User: The target is a pyrin domain-containing protein from Durocryptodira.

Target sequence: IESFVRIGDLLLRALNVLSQEDLKRFQDKLSHSDFEGKCNIPRGLLENANRIDTKNLLMKFYGGDNAVNVTIDVFTQINLRASAAKLREEREKGKKPKVTENPRVSPRAAAAGGETG

Starting minibinder: SNYLSEAQLQQMKDNPVKNTETFIKDPKATADQKAELQKILDRFKAIKVDSKDGEDEFNQAYDELMALAKKIAAQ

Co-folded model of the target and the binder:
């Protein structure tokens, strides 16, 4: 449940920051999506959709993870690359904790400071 | 003469059905909330989305699902 709600919130936040002009561009491009051979959302459903409607359509037609993938893809196609990058980053944070490449407490550093009273 | 093909209709129904079936099994949902989820699931399966009335009923059930899912997630 939490993952489903989180995805819905991610998508709605991404759509809410769009201008009305960019929302219409997003919806037009979305209605032509050929993502992974899945059916597109018909233009008739998107034509008068607000941002909440659009988020719900994404989730109904593509599910959770694929709704995010389609959204990133459409953002990229309409040159909203910052929006695509931010959504990609926020999605990755929620899937798993980031493991640091260099441990902050390296054994060498801990050994050098290992004298305790 | 529907503006949704049969494949589009099936795709649009399959995801909410699968999501609701998963939510009914979620331990965060109370017994009363699971009963509400079951009613929503039964509506998804019963609604024929071959008319404007059917589409509106499906969308209302989806809105109820979203509101209930948000409530359960916040518990």
């Amino acid at each position: 449940i939490e993952s489903f709600v989180r995805i819905g919130d991610l998508l709605l936040r991404a759509l809410n920051v769009l201008s009305q002009e960019d929302l219409k561009r997003f919806q037009d491009k979305l209605s032509h999506s050929d993502f992974e051979g899945k059916c597109n959302i018909p233009r008739g459903l998107l034509e008068n959709a607000n941002r909440i409607d659009t988020k719900n359509l994404l989730m109904k037609f593509y599910g959770g993870d694929n709704a995010v993938n389609v959204t990133i893809d459409v953002f990229t196609q309409i040159n909203l690359r910052a929006s695509a990058a931010k959504l990609r980053e926020e999605r990755e944070k929620g899937k798993k904790p980031k493991v640091t490449e260099n441990p902050r407490v390296s054994p060498r550093a801990a050994a050098a400071g290992g004298e305790t009273g | 003469s529907n503006y949704l093909s049969e494949a589009q209709l099936q795709q649009m129904k399959d995801n909410p059905v699968k999501n609701t079936e998963t939510f009914i099994k979620d331990p965060k949902a109370t017994a009363d909330q699971k009963a509400e989820l079951q009613k929503i699931l039964d509506r998804f399966k019963a609604i024929k989305v071959d008319s404007k009335d059917g589409e509106d009923e499906f969308n209302q059930a989806y809105d109820e699902l979203m509101a209930l899912a948000k409530k359960i997630a916040a518990q």

All structures and binding outcomes discussed here are computational predictions, and none comes from an assay. What happens with the binder mutation Asn19Ile?

Advisor: The modelled interface deteriorates. Asn19, in the binder's first helix, rests against the target's Phe4. Isoleucine keeps that contact, but binder Ala73 loses touch with target Val5. A more hydrophobic side chain beside an aromatic ring is not automatically a gain, and the starting design remains the template.

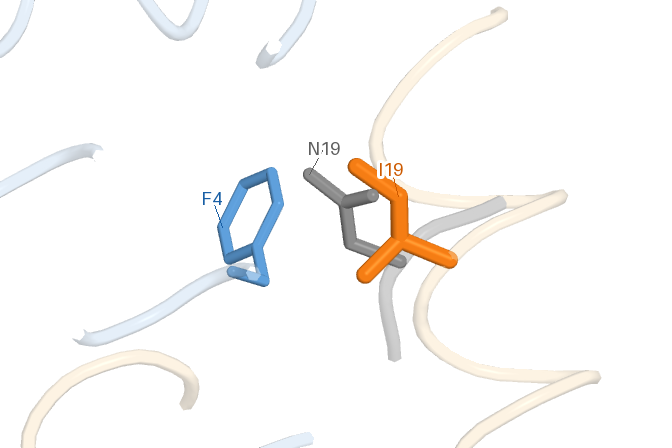
Asn19Ile beside target Phe4, with the old side chain in gray, the new one in orange and target residues in blue. Only one of the repeated predictions is pictured each time, with dashes for its possible hydrogen bonds; the description keeps to bonds found in a majority of the models.

User: What does Val17Ile do?

Advisor: It improves the modelled interface, and this mutant becomes the template. Neither side chain at this first-helix position makes lasting contact with the target, so the contacts do not explain the gain. Isoleucine suits a helix somewhat better than valine, which may help indirectly.

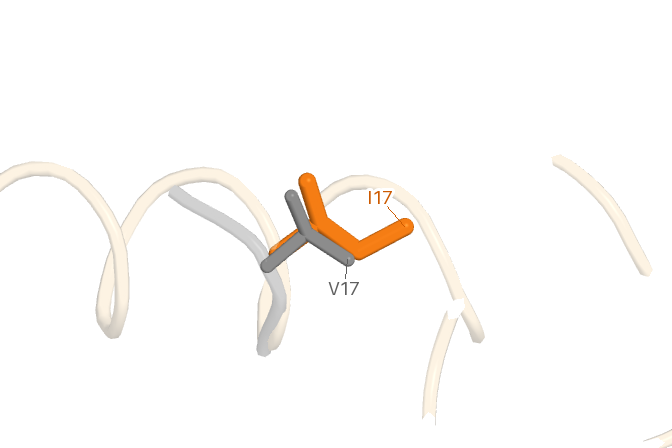
Val17Ile, with no target residue near enough to draw.

User: And Tyr62Phe in the binder?

Advisor: The modelled interface improves, so Phe62 joins the template. In the third helix, the tyrosine lies against the target's Asn56 and Lys60. Without its hydroxyl, the ring keeps both and also reaches target Phe4, while binder Asn15 gains contact with the target's own Tyr62. The added packing may account for the benefit in this template.

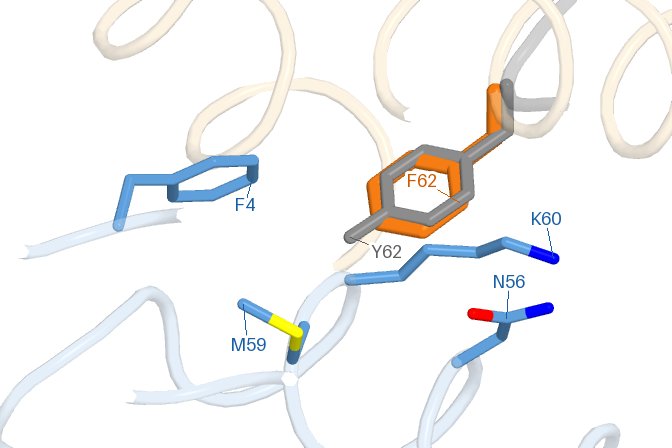
Tyr62Phe among target Phe4, Asn56, Met59 and Lys60.

User: How does Ala31Pro fare?

Advisor: The modelled interface is essentially unchanged. Position 31, in the second helix, does not engage the target as either alanine or proline. The more rigid residue appears tolerated, but the template keeps alanine.

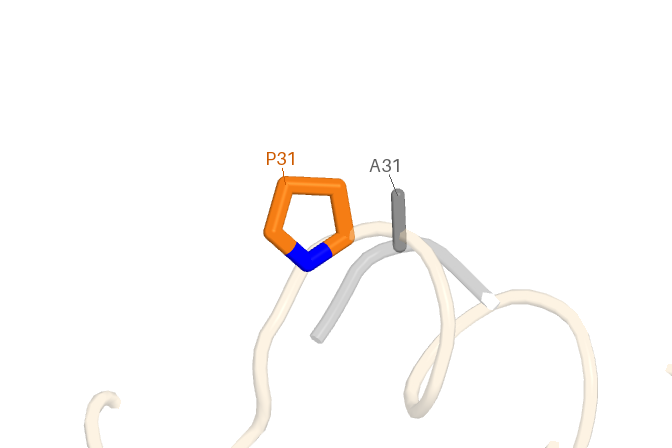
Ala31Pro, with no target residue within drawing range.

User: What about Gln11Tyr?

Advisor: The modelled interface deteriorates sharply. Gln11, in the first helix, sits against the target's Cys39 and Phe61 and hydrogen-bonds to the backbone of each. Tyrosine touches both, along with target Lys38, but makes neither bond. The ring's packing apparently cannot replace a well-placed amide.

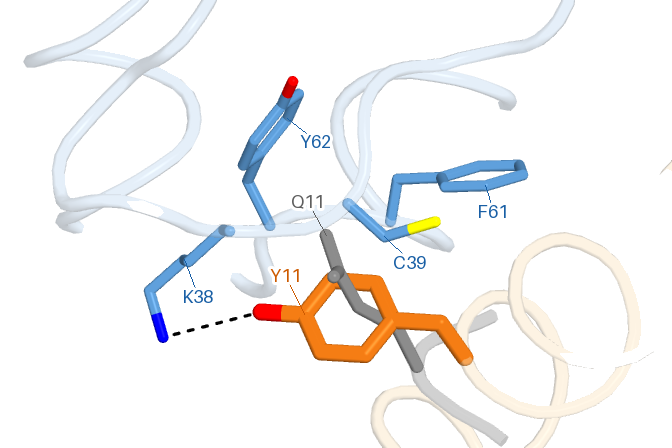
Gln11Tyr with target Lys38, Cys39, Phe61 and Tyr62.

User: And Gln11Trp at the same position?

Advisor: Here too the modelled interface deteriorates greatly, and Gln11 stays. Tryptophan contacts the target's Cys39, Asn40, Phe61 and Tyr62, keeping the backbone bond to Phe61 but not the one to Cys39. Binder Phe62 gains target Met59, while binder Asn15 loses its bond to target Lys60 and its contact with target Tyr62. Both aromatic mutants give up the Cys39 bond, suggesting that glutamine's polar fit matters more than bulk.

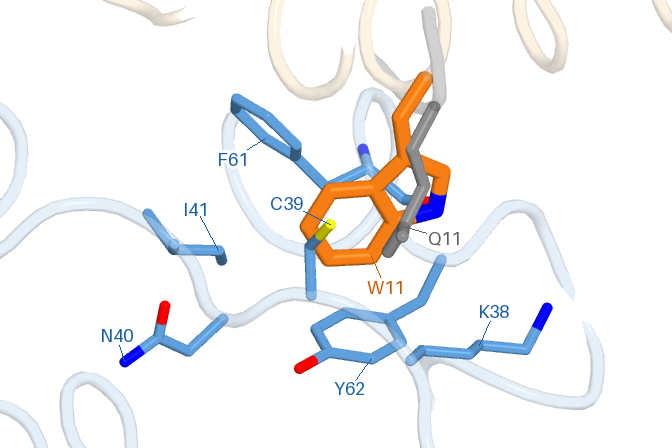
Gln11Trp with target residues including Cys39, Asn40, Phe61 and Tyr62.

User: What comes of Asn15Ser?

Advisor: This mutant's modelled interface deteriorates. From the first helix, Asn15 hydrogen-bonds to the backbone of target Lys60 and Phe61 and touches target Tyr62 and Gly63. Serine bonds only to the Gly63 backbone, probably because it is too short to bridge the same groups. Asparagine is retained.

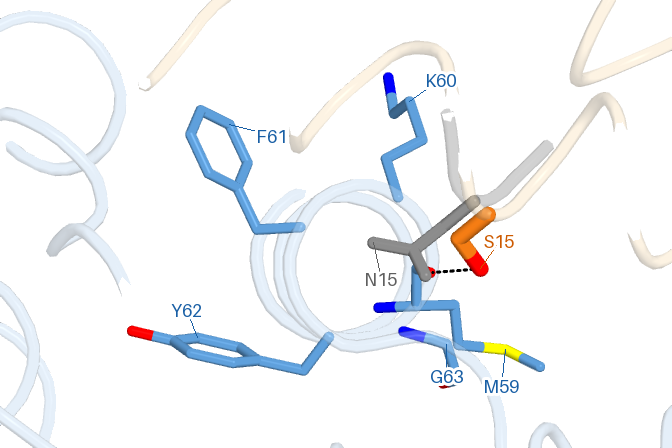
Asn15Ser beside the target stretch from Met59 to Gly63.

User: What if Lys39Ala and Asp56Ala are made together?

Advisor: The modelled interface holds about level, and neither is kept. Binder positions 39 and 56, in the second and third helices, have no persistent target partner before or after, which fits the small consequence of removing these charges together.

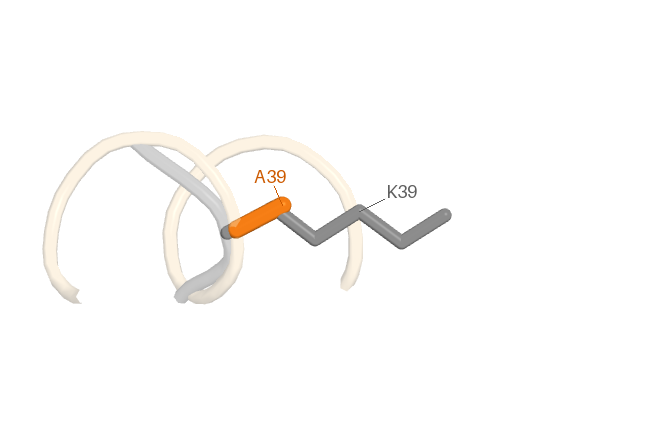
Lys39Ala, with no target residue close enough to show.

User: How about Phe23Asn?

Advisor: With this mutation the modelled interface deteriorates, so Phe23 stays. Its ring extends from the first helix to the target's Ile1 and Phe4, whereas asparagine reaches only Ile1. Elsewhere, binder Gln8 and Asn15 lose hydrogen bonds to target Asn40 and Lys60 respectively, and binder Gln11 stops packing against target Phe61. A small polar residue seems to cover this hydrophobic patch poorly.

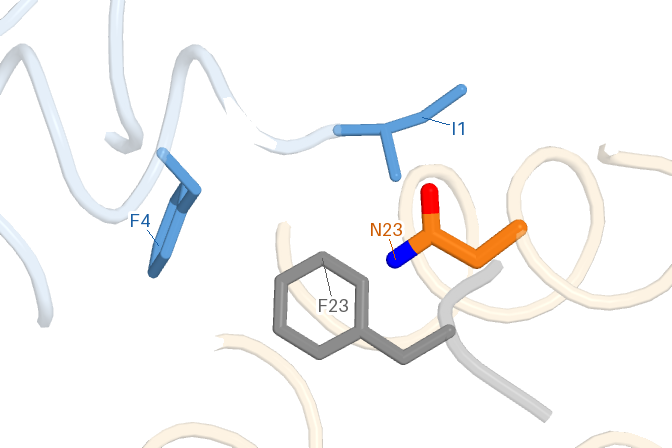
Phe23Asn next to target Ile1 and Phe4.

User: What is the effect of Lys48Pro?

Advisor: The modelled interface deteriorates severely, and the mutation is dropped. Neither residue at this loop position engages the target, yet contacts shift elsewhere. Binder Gln8 loses a hydrogen bond to target Asn40, and binder Gln11 and Pro16 lose packing against target Phe61 and Lys60 respectively, although binder Phe62 gains target Met59. Proline may restrict the loop in a way that disturbs how the helices sit.

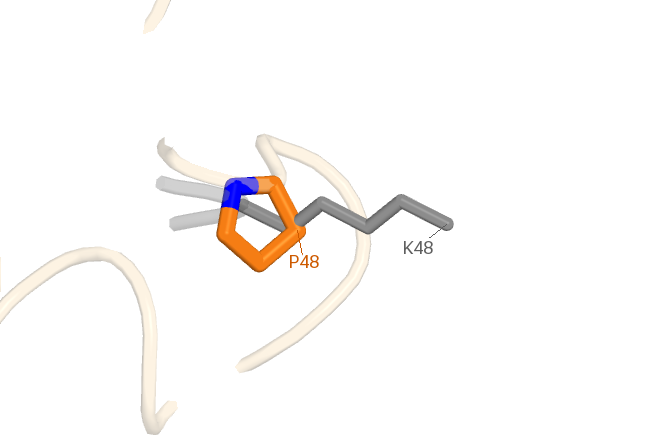
Lys48Pro, with the old binder overlaid on the new pose and no target residue near enough to draw.

User: And Met66Thr?

Advisor: There is little change in the modelled interface. Met66, in the third helix, leans on target Phe4, while the shorter threonine only grazes Phe4 and Lys55. New contacts from binder Ala69 to target Phe4 and from binder Phe62 to target Met59 may compensate. The template keeps methionine.

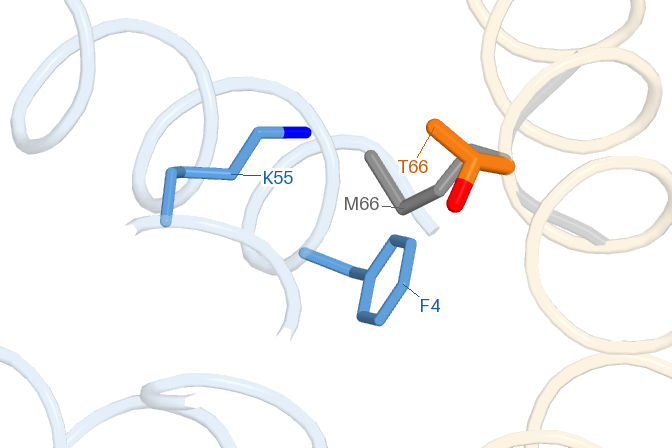
Met66Thr near target Phe4 and Lys55.

User: What do Met12Phe and Phe62Tyr do as a pair?

Advisor: The modelled interface deteriorates, and neither carries forward. At position 12 in the first helix, phenylalanine meets target Lys60 and Phe61, as methionine does. At binder position 62, tyrosine keeps target Asn56 and Lys60 but loses Phe4. Binder Gln8 also loses a hydrogen bond to target Asn40, and binder Asn15 parts from target Tyr62. This mutant alone cannot show which mutation is responsible.

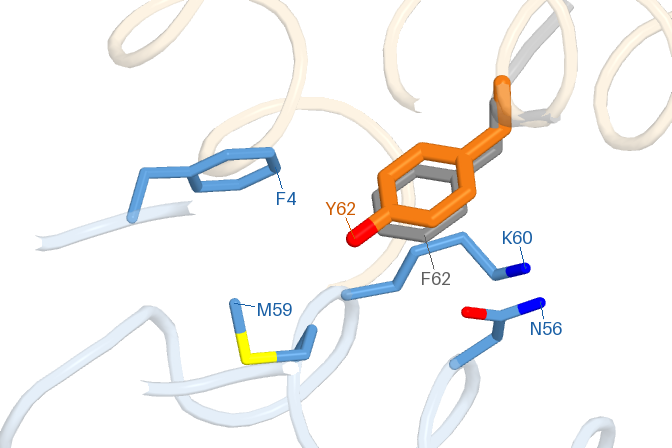
Phe62Tyr with target Phe4, Asn56, Met59 and Lys60.

User: What happens with Phe58Asp?

Advisor: The modelled interface deteriorates. Phe58, in the third helix, lies along target Lys60, and aspartate replaces that packing with a salt bridge. Binder Asp63 gains a hydrogen bond to target Asn56, but binder Asn15 loses target Tyr62, and binder Asp26 loses its bond to the backbone of target Ile1. Covering the lysine's hydrocarbon stem may be worth more here than pairing with its charge, and Phe58 remains.

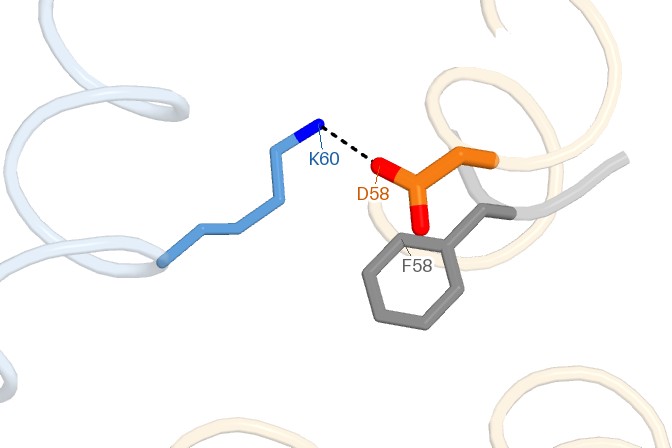
Phe58Asp beside target Lys60.

User: How does Phe23Leu turn out?

Advisor: The modelled interface deteriorates by a wide margin, leaving the template as it is. Leucine keeps target Ile1 but loses Phe4. Binder Leu65 and Ala69 pick up Phe4 instead, and binder Gln8 loses a hydrogen bond to target Asn40. Since both leucine and asparagine fall short, position 23 probably needs the ring's reach and shape as well as its hydrophobicity.

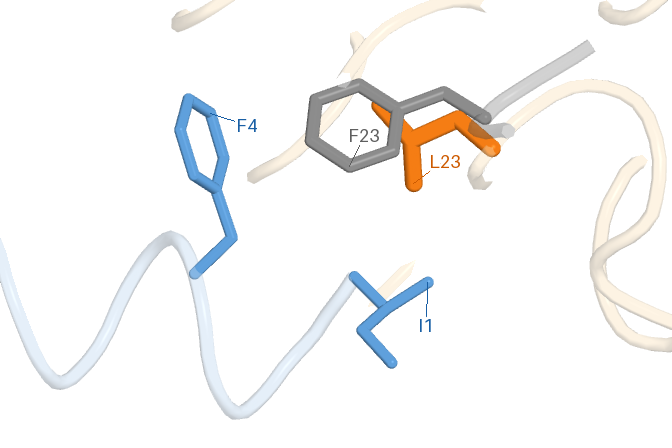
Phe23Leu next to target Ile1 and Phe4.

User: And Met12Gln?

Advisor: A large deterioration of the modelled interface follows, so methionine stays. Glutamine preserves the contacts with target Lys60 and Phe61 and even adds a hydrogen bond to Lys60, so the contacts alone do not explain it. One possibility is that the new bond fails to repay the cost of stripping water from an amide.

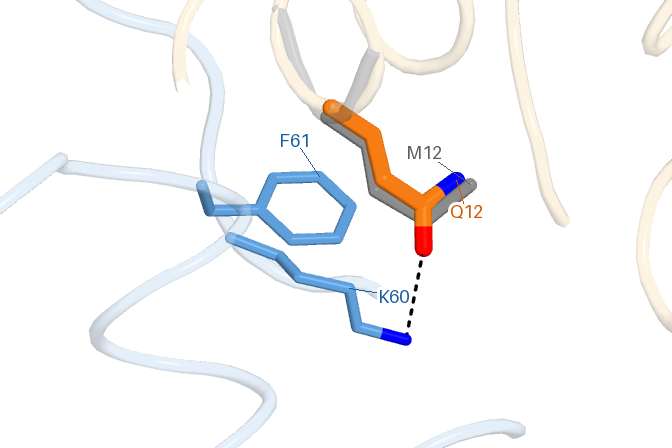
Met12Gln against target Lys60 and Phe61.

User: What about Pro16Met together with Lys70Arg?

Advisor: The modelled interface improves, and both enter the template. In the first helix, Pro16 rests on target Lys60, whereas methionine only brushes Met59, Lys60 and Gly63. In the third helix, Arg70 keeps the lysine's contact with target Val5 but sits near the like charge of target Lys55.

Neither local change is an obvious gain. Farther off, binder Tyr3 now meets target Pro42 and Gly44, and binder Leu4 meets target Leu45, although binder Gln8 loses a hydrogen bond to target Asn40 and binder Gln11 loses packing against target Phe61. Better seating of the binder's opening loop may be the reason, but neither mutation can take the credit alone.

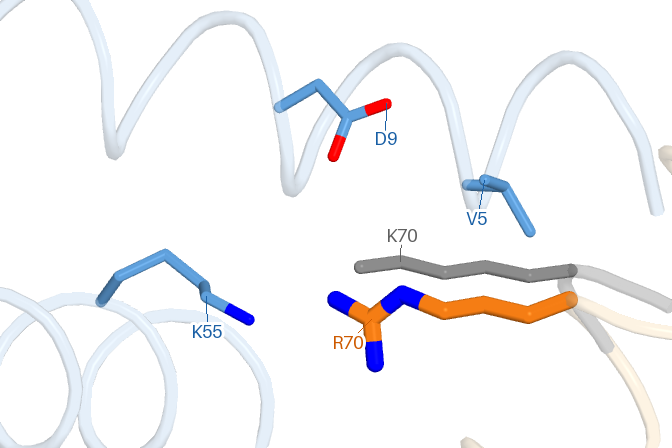
Lys70Arg with target Val5, Asp9 and Lys55.

User: What does combining Lys39Ala with Gly54Ala give?

Advisor: The modelled interface stays much the same. These binder positions, in the second and third helices, form no lasting target contacts in either version. Alanine generally favors helices more than glycine does, but no benefit shows for the pair, and it is not adopted.

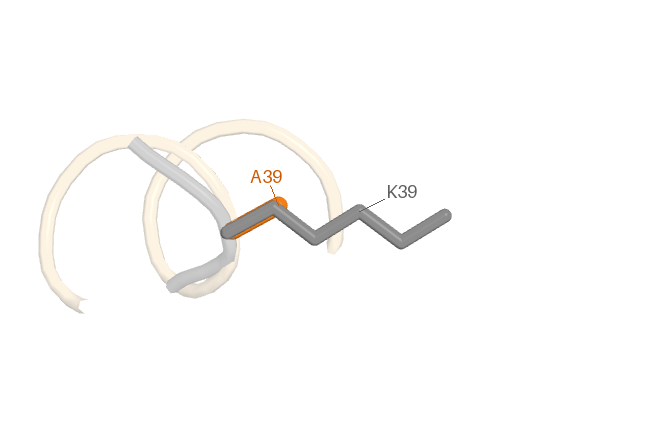
Lys39Ala, with no target residue in range to be drawn.

User: And Phe62Tyr by itself, on the current template?

Advisor: It leaves the modelled interface about where it is, and Phe62 stays. Phenylalanine here touches target Asn56, Met59 and Lys60. Tyrosine gives up Met59 but adds a hydrogen bond to Asn56, plausibly an even trade. The earlier advantage of phenylalanine thus seems to depend on the surrounding sequence. This also casts suspicion on Met12Phe in the earlier pair, though the templates differ.

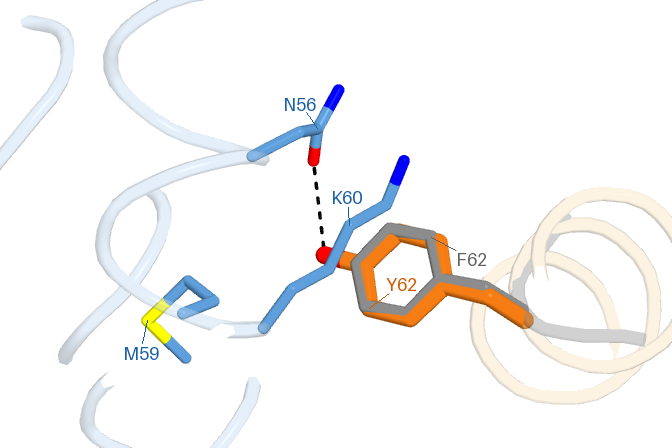
Phe62Tyr among target Asn56, Met59 and Lys60.

User: How do Gln8Ile and Ala73Lys fare together?

Advisor: The modelled interface deteriorates, and both are discarded. In the first helix, isoleucine keeps Gln8's contacts with target Cys39, Pro42 and Phe61, but its side chain cannot hydrogen-bond to the Asn40 backbone. In the third helix, Lys73 touches target Glu2 and Val5 as alanine does, without forming a salt bridge. Binder Met16 gains target Phe4, while binder Tyr3 and Leu4 lose their recently gained contacts. The losses may explain the result, but the two mutations' effects cannot be separated.

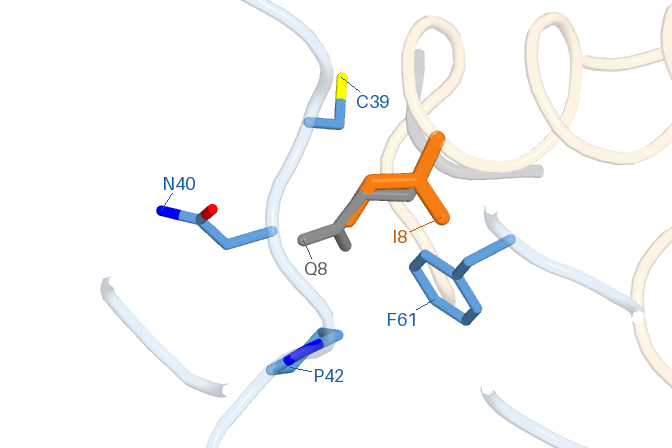
Gln8Ile with target Cys39, Asn40, Pro42 and Phe61.

User: Which design is best overall, and what does this target want from a binder?

Advisor: The best carries Val17Ile, Tyr62Phe, Pro16Met and Lys70Arg. Its modelled interface is greatly improved over the start and is predicted with confidence.

Its sequence: SNYLSEAQLQQMKDNMIKNTETFIKDPKATADQKAELQKILDRFKAIKVDSKDGEDEFNQAFDELMALARKIAAQ

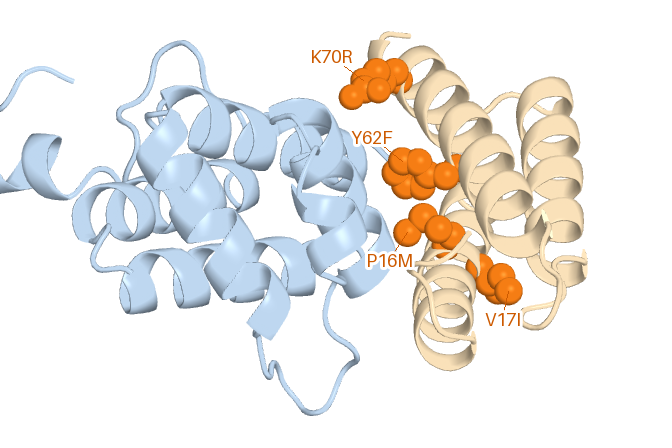
The whole final complex, with the target in pale blue, the binder in pale orange and side chains that differ from the start as orange spheres.

The predictions favor a first helix whose amide side chains bond to the target's backbone: Gln11 to Cys39 and Phe61, Asn15 to Lys60 and Phe61, and, on less direct evidence, Gln8 to Asn40. They also favor nonpolar packing, with binder Met12 against target Lys60 and Phe61, binder Phe23 across target Ile1 and Phe4, and binder Phe58 along target Lys60. Binder position 62 accepts phenylalanine or tyrosine in the final setting, and position 66 tolerates threonine in an earlier one.

At the edges, the best model rests binder Tyr3 and Leu4 on target Pro42 and Leu45, bonds binder Asp26 to the backbone of target Ile1, and pairs binder Lys28 with target Glu2.

In the binder, the predictions disfavor bulky aromatics at 11, serine at 15, isoleucine at 19, smaller side chains at 23, polar replacements at 12 or 58, and proline in the loop at 48. An added hydrogen bond or salt bridge is no assurance of better predicted binding when it replaces a nonpolar side chain that already fits.